# Side-chain swaps in a nanobody against an ArnR1-like protein

The target is a bacterial ArnR1-like winged helix-turn-helix domain-containing protein.

Target sequence: MPCISSDGSLSAAAKKVMAAMENPIALEAVSASSGLPLYQIRSSVRELVEAGLVAVLGDHYVITEEGRRKLAEQR

Starting nanobody, numbered sequentially: QVKLQESGGGLVQPGGSLRLSCASSVPVVVLKQSGWYRQAPGKQRELVAGILPPGDPYYADSVKGRFTISRDDAKNTVFLQMNSLTTEDTAVYYCNADDDTADGQYQYWGQGTQVTVSS

Predicted structure:
Amino acid sequence: MPCISSDGSLSAAAKKVMAAMENPIALEAVSASSGLPLYQIRSSVRELVEAGLVAVLGDHYVITEEGRRKLAEQR
Amino acid sequence: QVKLQESGGGLVQPGGSLRLSCASSVPVVVLKQSGWYRQAPGKQRELVAGILPPGDPYYADSVKGRFTISRDDAKNTVFLQMNSLTTEDTAVYYCNADDDTADGQYQYWGQGTQVTVSS
Repeated sequence: MPCISSDGSLSAAAKKVMAAMENPIALEAVSASSGLPLYQIRSSVRELVEAGLVAVLGDHYVITEEGRRKLAEQR
Repeated sequence: QVKLQESGGGLVQPGGSLRLSCASSVPVVVLKQSGWYRQAPGKQRELVAGILPPGDPYYADSVKGRFTISRDDAKNTVFLQMNSLTTEDTAVYYCNADDDTADGQYQYWGQGTQVTVSS
């Protein structure tokens, strides 16, 4: 099930993952804070990075400016 | 292929300063995210500082106010200025960068430079 629909809307899981990434964070910590299982987070993050909504540095992830904009649009 | 090479590590007394350099084989403008990790013996690697445009640089709480990350596009180099060092800053420091161009996402790591803070 994709994180980003063809109309550009974000799934509930994608919104949760992005909300946990205001500062660079490891995915294990995202799992702990969001309650989502790590395998789902890894799948979601791959889509979000490819879409430019999340950035990677090493093993830490952070929401991009475009990601913040997109998340704000999805109230 | 992108290569990152750290330099500037060494032995320094508590309260001292060091400046680490990370030279890139490509223009740093194409490496959108860049930063420094460190790993002390027996510990997990931790993110120390990062440049994650367009926002301000990120710093771990343990180094805020003491460390400064910067980039010099003309020199293709990322720097980490480390002031007020303590023995707990002893670690191998690794430069890391992410190339998120349209062709894909690529992560690059240097081989590391040892920083030892000891009286």

All structures and changes in binding described here are computed predictions, not measurements.

## 1. p.Ser34Ala

Binder Ser34, in CDR1, only grazes target Leu57. Predicted affinity is essentially unchanged, and the starting design remains the parent. Alanine makes the same marginal contact, suggesting that the hydroxyl contributes little.

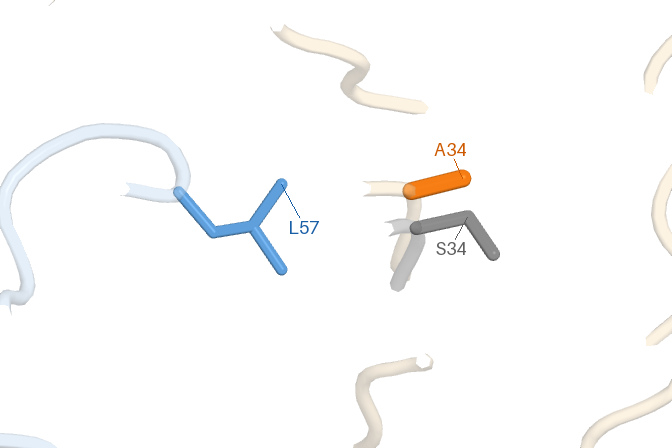
p.Ser34Ala beside target Leu57, with the old side chain gray, the new one orange and the target blue. In every panel, a dashed line is a polar contact in that particular model; the discussion ignores those that don't recur across predictions.

## 2. p.Gln33Leu + p.Tyr58Phe + p.Asn96Ser

Binder Gln33 (CDR1) rests against target Leu57, and Tyr58 (CDR2) against target Pro24, while Asn96 (CDR3) hydrogen-bonds to the target's Gly58 backbone. Predicted affinity decreases sharply. The variant cannot be placed reliably on the target. Each swap removes or shortens a polar group, but their effects cannot be separated.

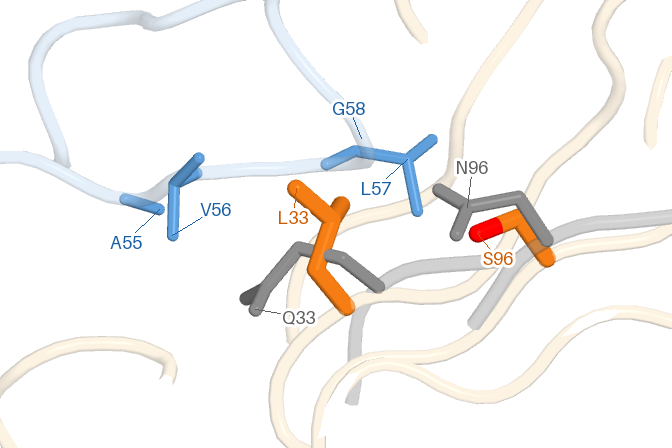
p.Gln33Leu + p.Asn96Ser beside the target stretch from Ala55 to Gly58.

## 3. p.Ser34Leu + p.Tyr58Arg + p.Asp98Ser

In the parent, Ser34 brushes target Leu57, Tyr58 meets target Pro24, and Asp98 (CDR3) lies against target Val56. The predicted effect is negative. The new contacts are uncertain; added bulk at position 34 or a charge replacing the aromatic ring may suit these nonpolar neighbours poorly.

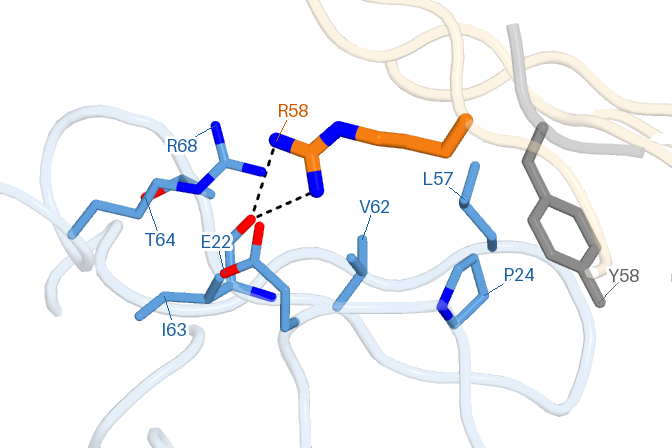
p.Tyr58Arg with target residues including Pro24, Leu57 and Val62.

## 4. p.Ser34Leu + p.Asn96Asp + p.Asp98Val

Binder Ser34 skims target Leu57, Asn96 bonds to the target's Gly58 backbone, and Asp98 touches target Val56. By the model, this variant is much less likely to bind. No dependable pose emerges. One possible cause is that aspartate lacks asparagine's side-chain hydrogen-bond donor.

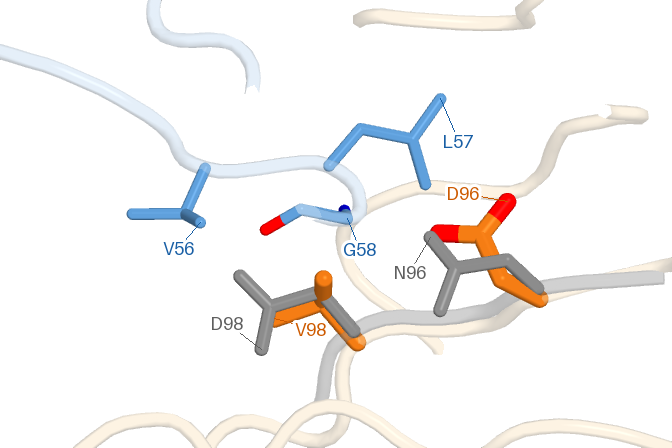
p.Asn96Asp + p.Asp98Val laid onto the parent's pose, near target Val56, Leu57 and Gly58.

## 5. p.Tyr58Ile

Binder Tyr58 lies against target Pro24. Replacing it alone is predicted to impair binding severely. The resulting arrangement is uncertain, but aromatic rings often stack well on proline, and branched isoleucine probably cannot supply that flat face.

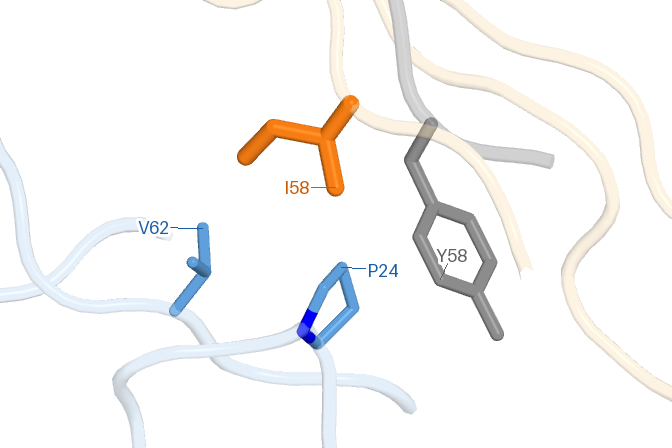
p.Tyr58Ile beside target Pro24 and Val62.

## 6. p.Pro54Asp + p.Tyr58Phe + p.Gln107Tyr

Binder Pro54 (CDR2) touches target Glu65, Tyr58 meets target Pro24, and Gln107 (CDR3) sits against target Gly58, bonding to its backbone. Predicted affinity decreases. Without a trustworthy pose, repulsion between Asp54 and target Glu65 is only a candidate explanation, as is loss of the glutamine's bond.

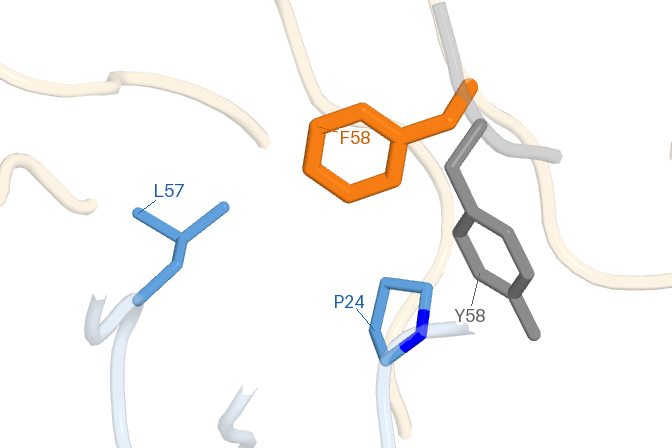
p.Tyr58Phe laid onto the parent's pose, near target Pro24 and Leu57.

## 7. p.Gln33Thr + p.Asp98Val + p.Asp100Arg

Binder Gln33 contacts target Leu57 and Asp98 contacts target Val56, whereas Asp100 (CDR3) has no stable partner. Predicted affinity increases, and this variant becomes the parent.

Thr33 hydrogen-bonds to the target's Val56 backbone and nestles against both Val56 and Leu57. Val98 keeps the contact with target Val56, and Arg100 has no steady partner. Binder Leu47 and Pro53 gain contacts with target Leu57 and Ala55, respectively. The added bond and a better hydrophobic match plausibly help, although no swap is isolated and Val98 also appears in the unfavorable variant 4.

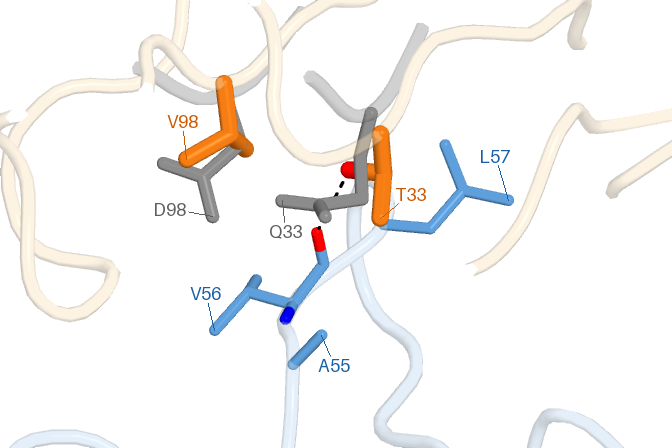
p.Gln33Thr + p.Asp98Val beside target Ala55, Val56 and Leu57.

## 8. p.Pro53Gln + p.Asp56Glu + p.Gln107Asn

In CDR2, Pro53 touches target Ala55 and Thr64, while Asp56 makes no lasting contact. In CDR3, Gln107 bonds to the target's Gly58 backbone. Together the swaps are predicted to improve binding, and all are carried forward.

The pose shifts. Gln53 bonds to the backbone of target Gly52, and binder Leu52 reaches target Ala55. Glu56 lies against target Thr64 and Glu65, bonding to the latter's backbone despite the nearby like charge. Asn107 retains the Gly58 bond and adds one to target Asp59. These new bonds may jointly outweigh the repulsion.

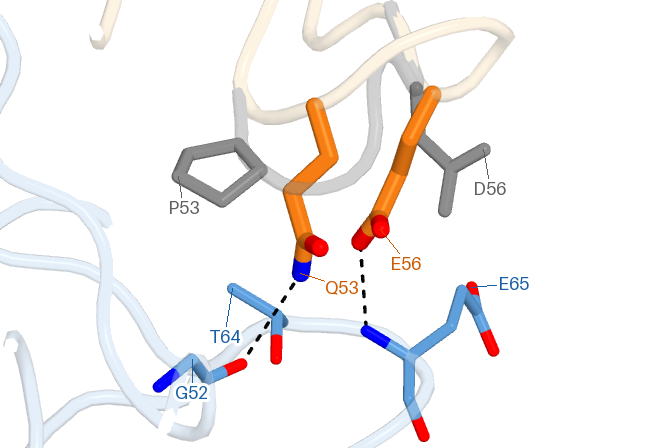
p.Pro53Gln + p.Asp56Glu near target Gly52, Thr64 and Glu65, with the old binder laid onto the new pose.

## 9. p.Glu56Val

Binder Glu56 touches target Thr64 and bonds to the target's Glu65 backbone. This swap has a negative predicted effect. Valine finds no steady contact, and binder Gln53 loses its bond to target Gly52. Glutamate's reach and hydrogen bonding apparently matter more than relief from charge repulsion.

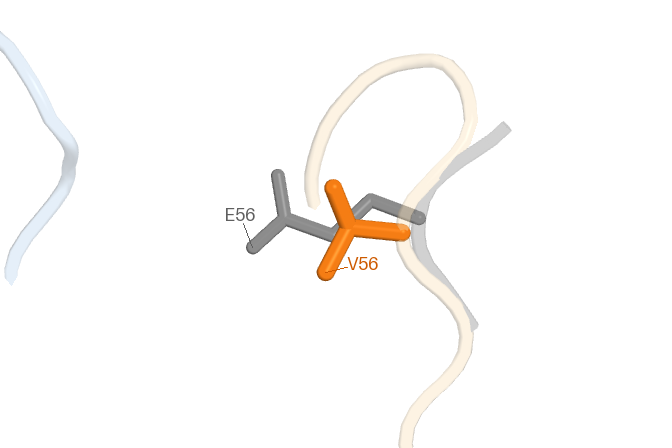
p.Glu56Val with the old binder laid onto the new pose and no target residue near enough to draw.

## 10. p.Leu52Ala + p.Gln53Glu + p.Asn107Asp

Binder Leu52 (CDR2) covers target Ala55, Leu57 and Val62. Gln53 bonds to target Gly52, and Asn107 to target Gly58 and Asp59. There is a large decrease in predicted affinity, with no reliable pose. Alanine may leave the hydrophobic patch uncovered, and Asp107 may repel target Asp59.

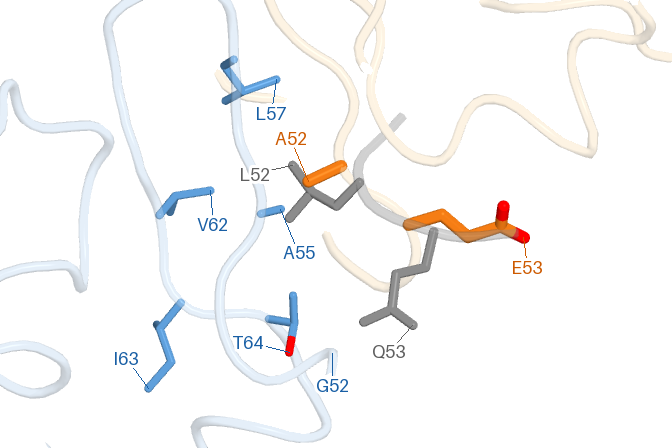
p.Leu52Ala + p.Gln53Glu with target residues including Gly52, Ala55, Leu57 and Val62.

## 11. p.Gly50Ala + p.Leu52Ile + p.Arg100Phe

Binder Gly50 (CDR2) scarcely reaches target Leu57, and Leu52 covers target Ala55, Leu57 and Val62. In the current parent, Arg100 forms a salt bridge with target Glu50. The predicted effect is strongly negative.

Ala50 presses on target Leu57, Ile52 exchanges target Ala55 for Pro24, and Phe100 merely brushes target Ala55. The salt bridge disappears, as does the bond from Gln53 to target Gly52. The new packing probably fails to repay these polar losses.

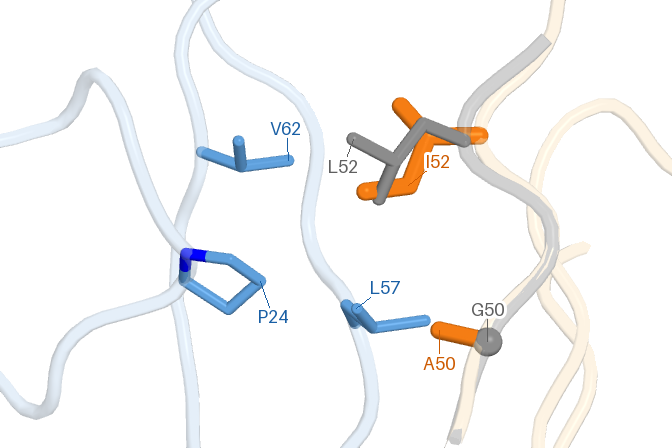
p.Gly50Ala + p.Leu52Ile near target Pro24, Leu57 and Val62, with the old binder laid onto the new pose.

## 12. p.Lys32Glu

Binder Lys32, in CDR1, has no persistent target contact. The variant is more likely to bind, by the model, and becomes the parent. Glu32 only grazes target Val49 and Val56, so direct contacts do not explain the gain.

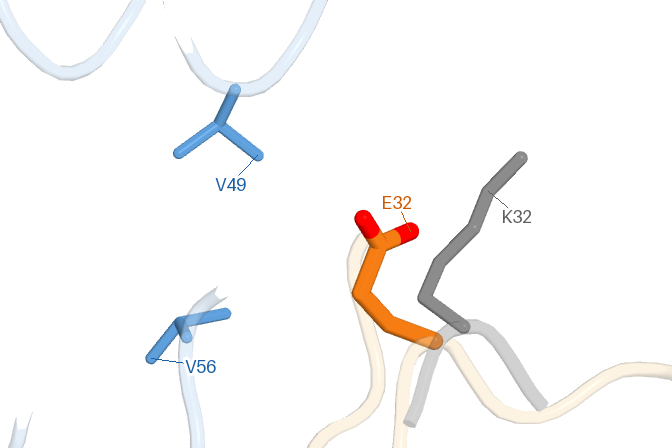
p.Lys32Glu beside target Val49 and Val56.

## 13. p.Ile51Tyr + p.Leu52Val + p.Asn96Ser

Binder Ile51 (CDR2) skims target Leu57, Leu52 spans target Ala55, Leu57 and Val62, and Asn96 bonds to target Gly58. The combination is predicted to impair binding.

Tyr51 stays peripheral, Val52 retains only target Val62, and Ser96 makes no backbone bond. Binder Glu56 also loses its bond to target Glu65. The shorter side chains at 52 and 96 seem unable to span the gap.

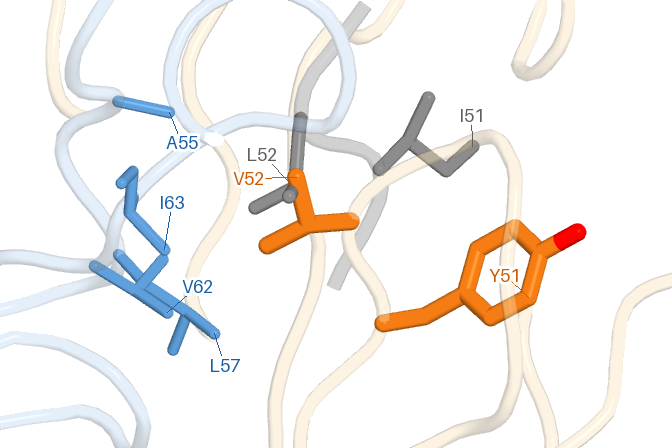
p.Ile51Tyr + p.Leu52Val beside target Ala55, Leu57, Val62 and Ile63.

## 14. p.Ser34Asp + p.Asn96Asp + p.Arg100Ser

Binder Ser34 lightly touches target Leu57, Asn96 bonds to target Gly58, and Arg100 lies against target Val49 while pairing with Glu50. Predicted affinity decreases greatly, and the contacts are unresolved. Removing the salt bridge while adding acids plausibly suits this site poorly, given target Glu50 and Asp59.

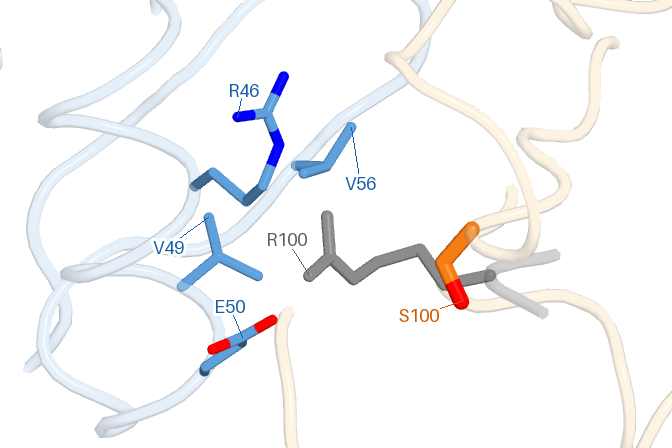
p.Arg100Ser beside target Arg46, Val49, Glu50 and Val56.

## 15. p.Thr33Asp + p.Ser34Glu + p.Asn107Lys

Binder Thr33 bonds to the target's Val56 backbone, Ser34 grazes target Leu57, and Asn107 bonds to target Gly58 and Asp59. The model makes this variant far less likely to bind and gives it no convincing placement. Carboxylates may be costly to bury against nonpolar side chains, and lysine may not reproduce asparagine's compact bonding.

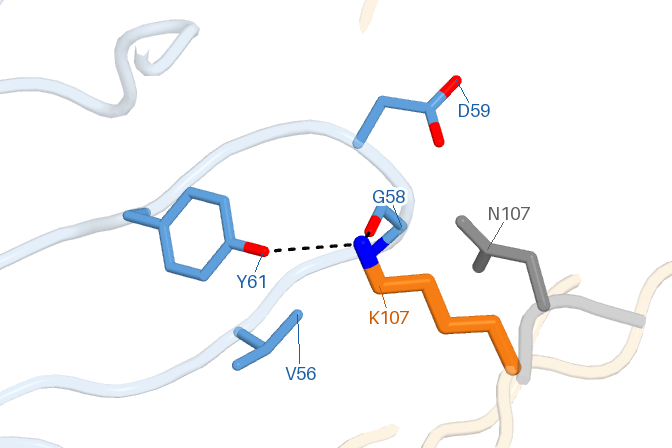
p.Asn107Lys beside target Val56, Gly58, Asp59 and Tyr61.

## 16. p.Thr33Ser + p.Ser34Ala + p.Leu52Phe

Binder Thr33 rests on target Val56 and Leu57, Ser34 brushes target Leu57, and Leu52 covers target Ala55, Leu57 and Val62. The predicted effect is negative.

Ser33 keeps the backbone bond to target Val56 but loses the packing there. Phe52 spreads further, onto target Pro24, Val56 and His60, yet binder Leu47 leaves target Leu57 and Glu56 loses its bond to target Glu65. Since p.Ser34Ala alone is neutral in the starting design, the missing methyl or the bulky ring is the likelier cause.

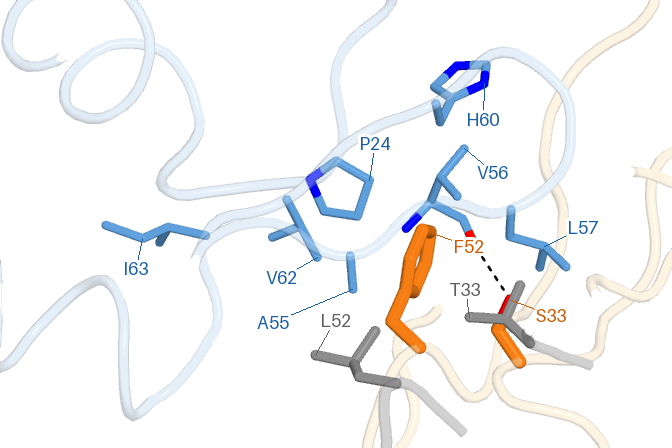
p.Thr33Ser + p.Leu52Phe with target residues including Pro24, Val56, Leu57, His60 and Val62.

## What the predictions favor

The best design is variant 12, with predicted affinity far above that of the start. It carries p.Lys32Glu + p.Gln33Thr + p.Pro53Gln + p.Asp56Glu + p.Asp98Val + p.Asp100Arg + p.Gln107Asn, and its interface is modelled with confidence.

Final sequence: QVKLQESGGGLVQPGGSLRLSCASSVPVVVLETSGWYRQAPGKQRELVAGILQPGEPYYADSVKGRFTISRDDAKNTVFLQMNSLTTEDTAVYYCNAVDRTADGQYNYWGQGTQVTVSS

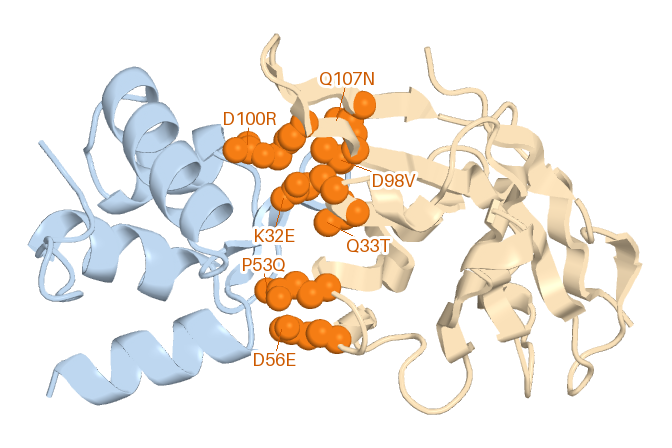
The final complex, with the target pale blue, the binder pale orange and side chains that differ from the start as orange spheres.

The predictions favor hydrogen bonds to the target backbone from Val56 to Asp59, supplied by binder Thr33, Tyr37, Asn96 and Asn107. Nonpolar packing surrounds them: leucine at 52 covers target Ala55, Leu57 and Val62, valine at 98 meets target Val56, and tyrosine at 58 lies on target Pro24. Binder Arg45 and Arg100 pair with target Asp59 and Glu50, respectively. Framework Tyr37, Arg45, Leu47 and Trp109 all make contacts but are never varied.

Single swaps give the firmest preferences in the binder: tyrosine over isoleucine at 58, glutamate over valine at 56, and glutamate over lysine at 32. Combined swaps argue more tentatively against reshaping Leu52, replacing Asn96 or Arg100, putting charge at 33 or 107, and placing bulky or acidic side chains at 34.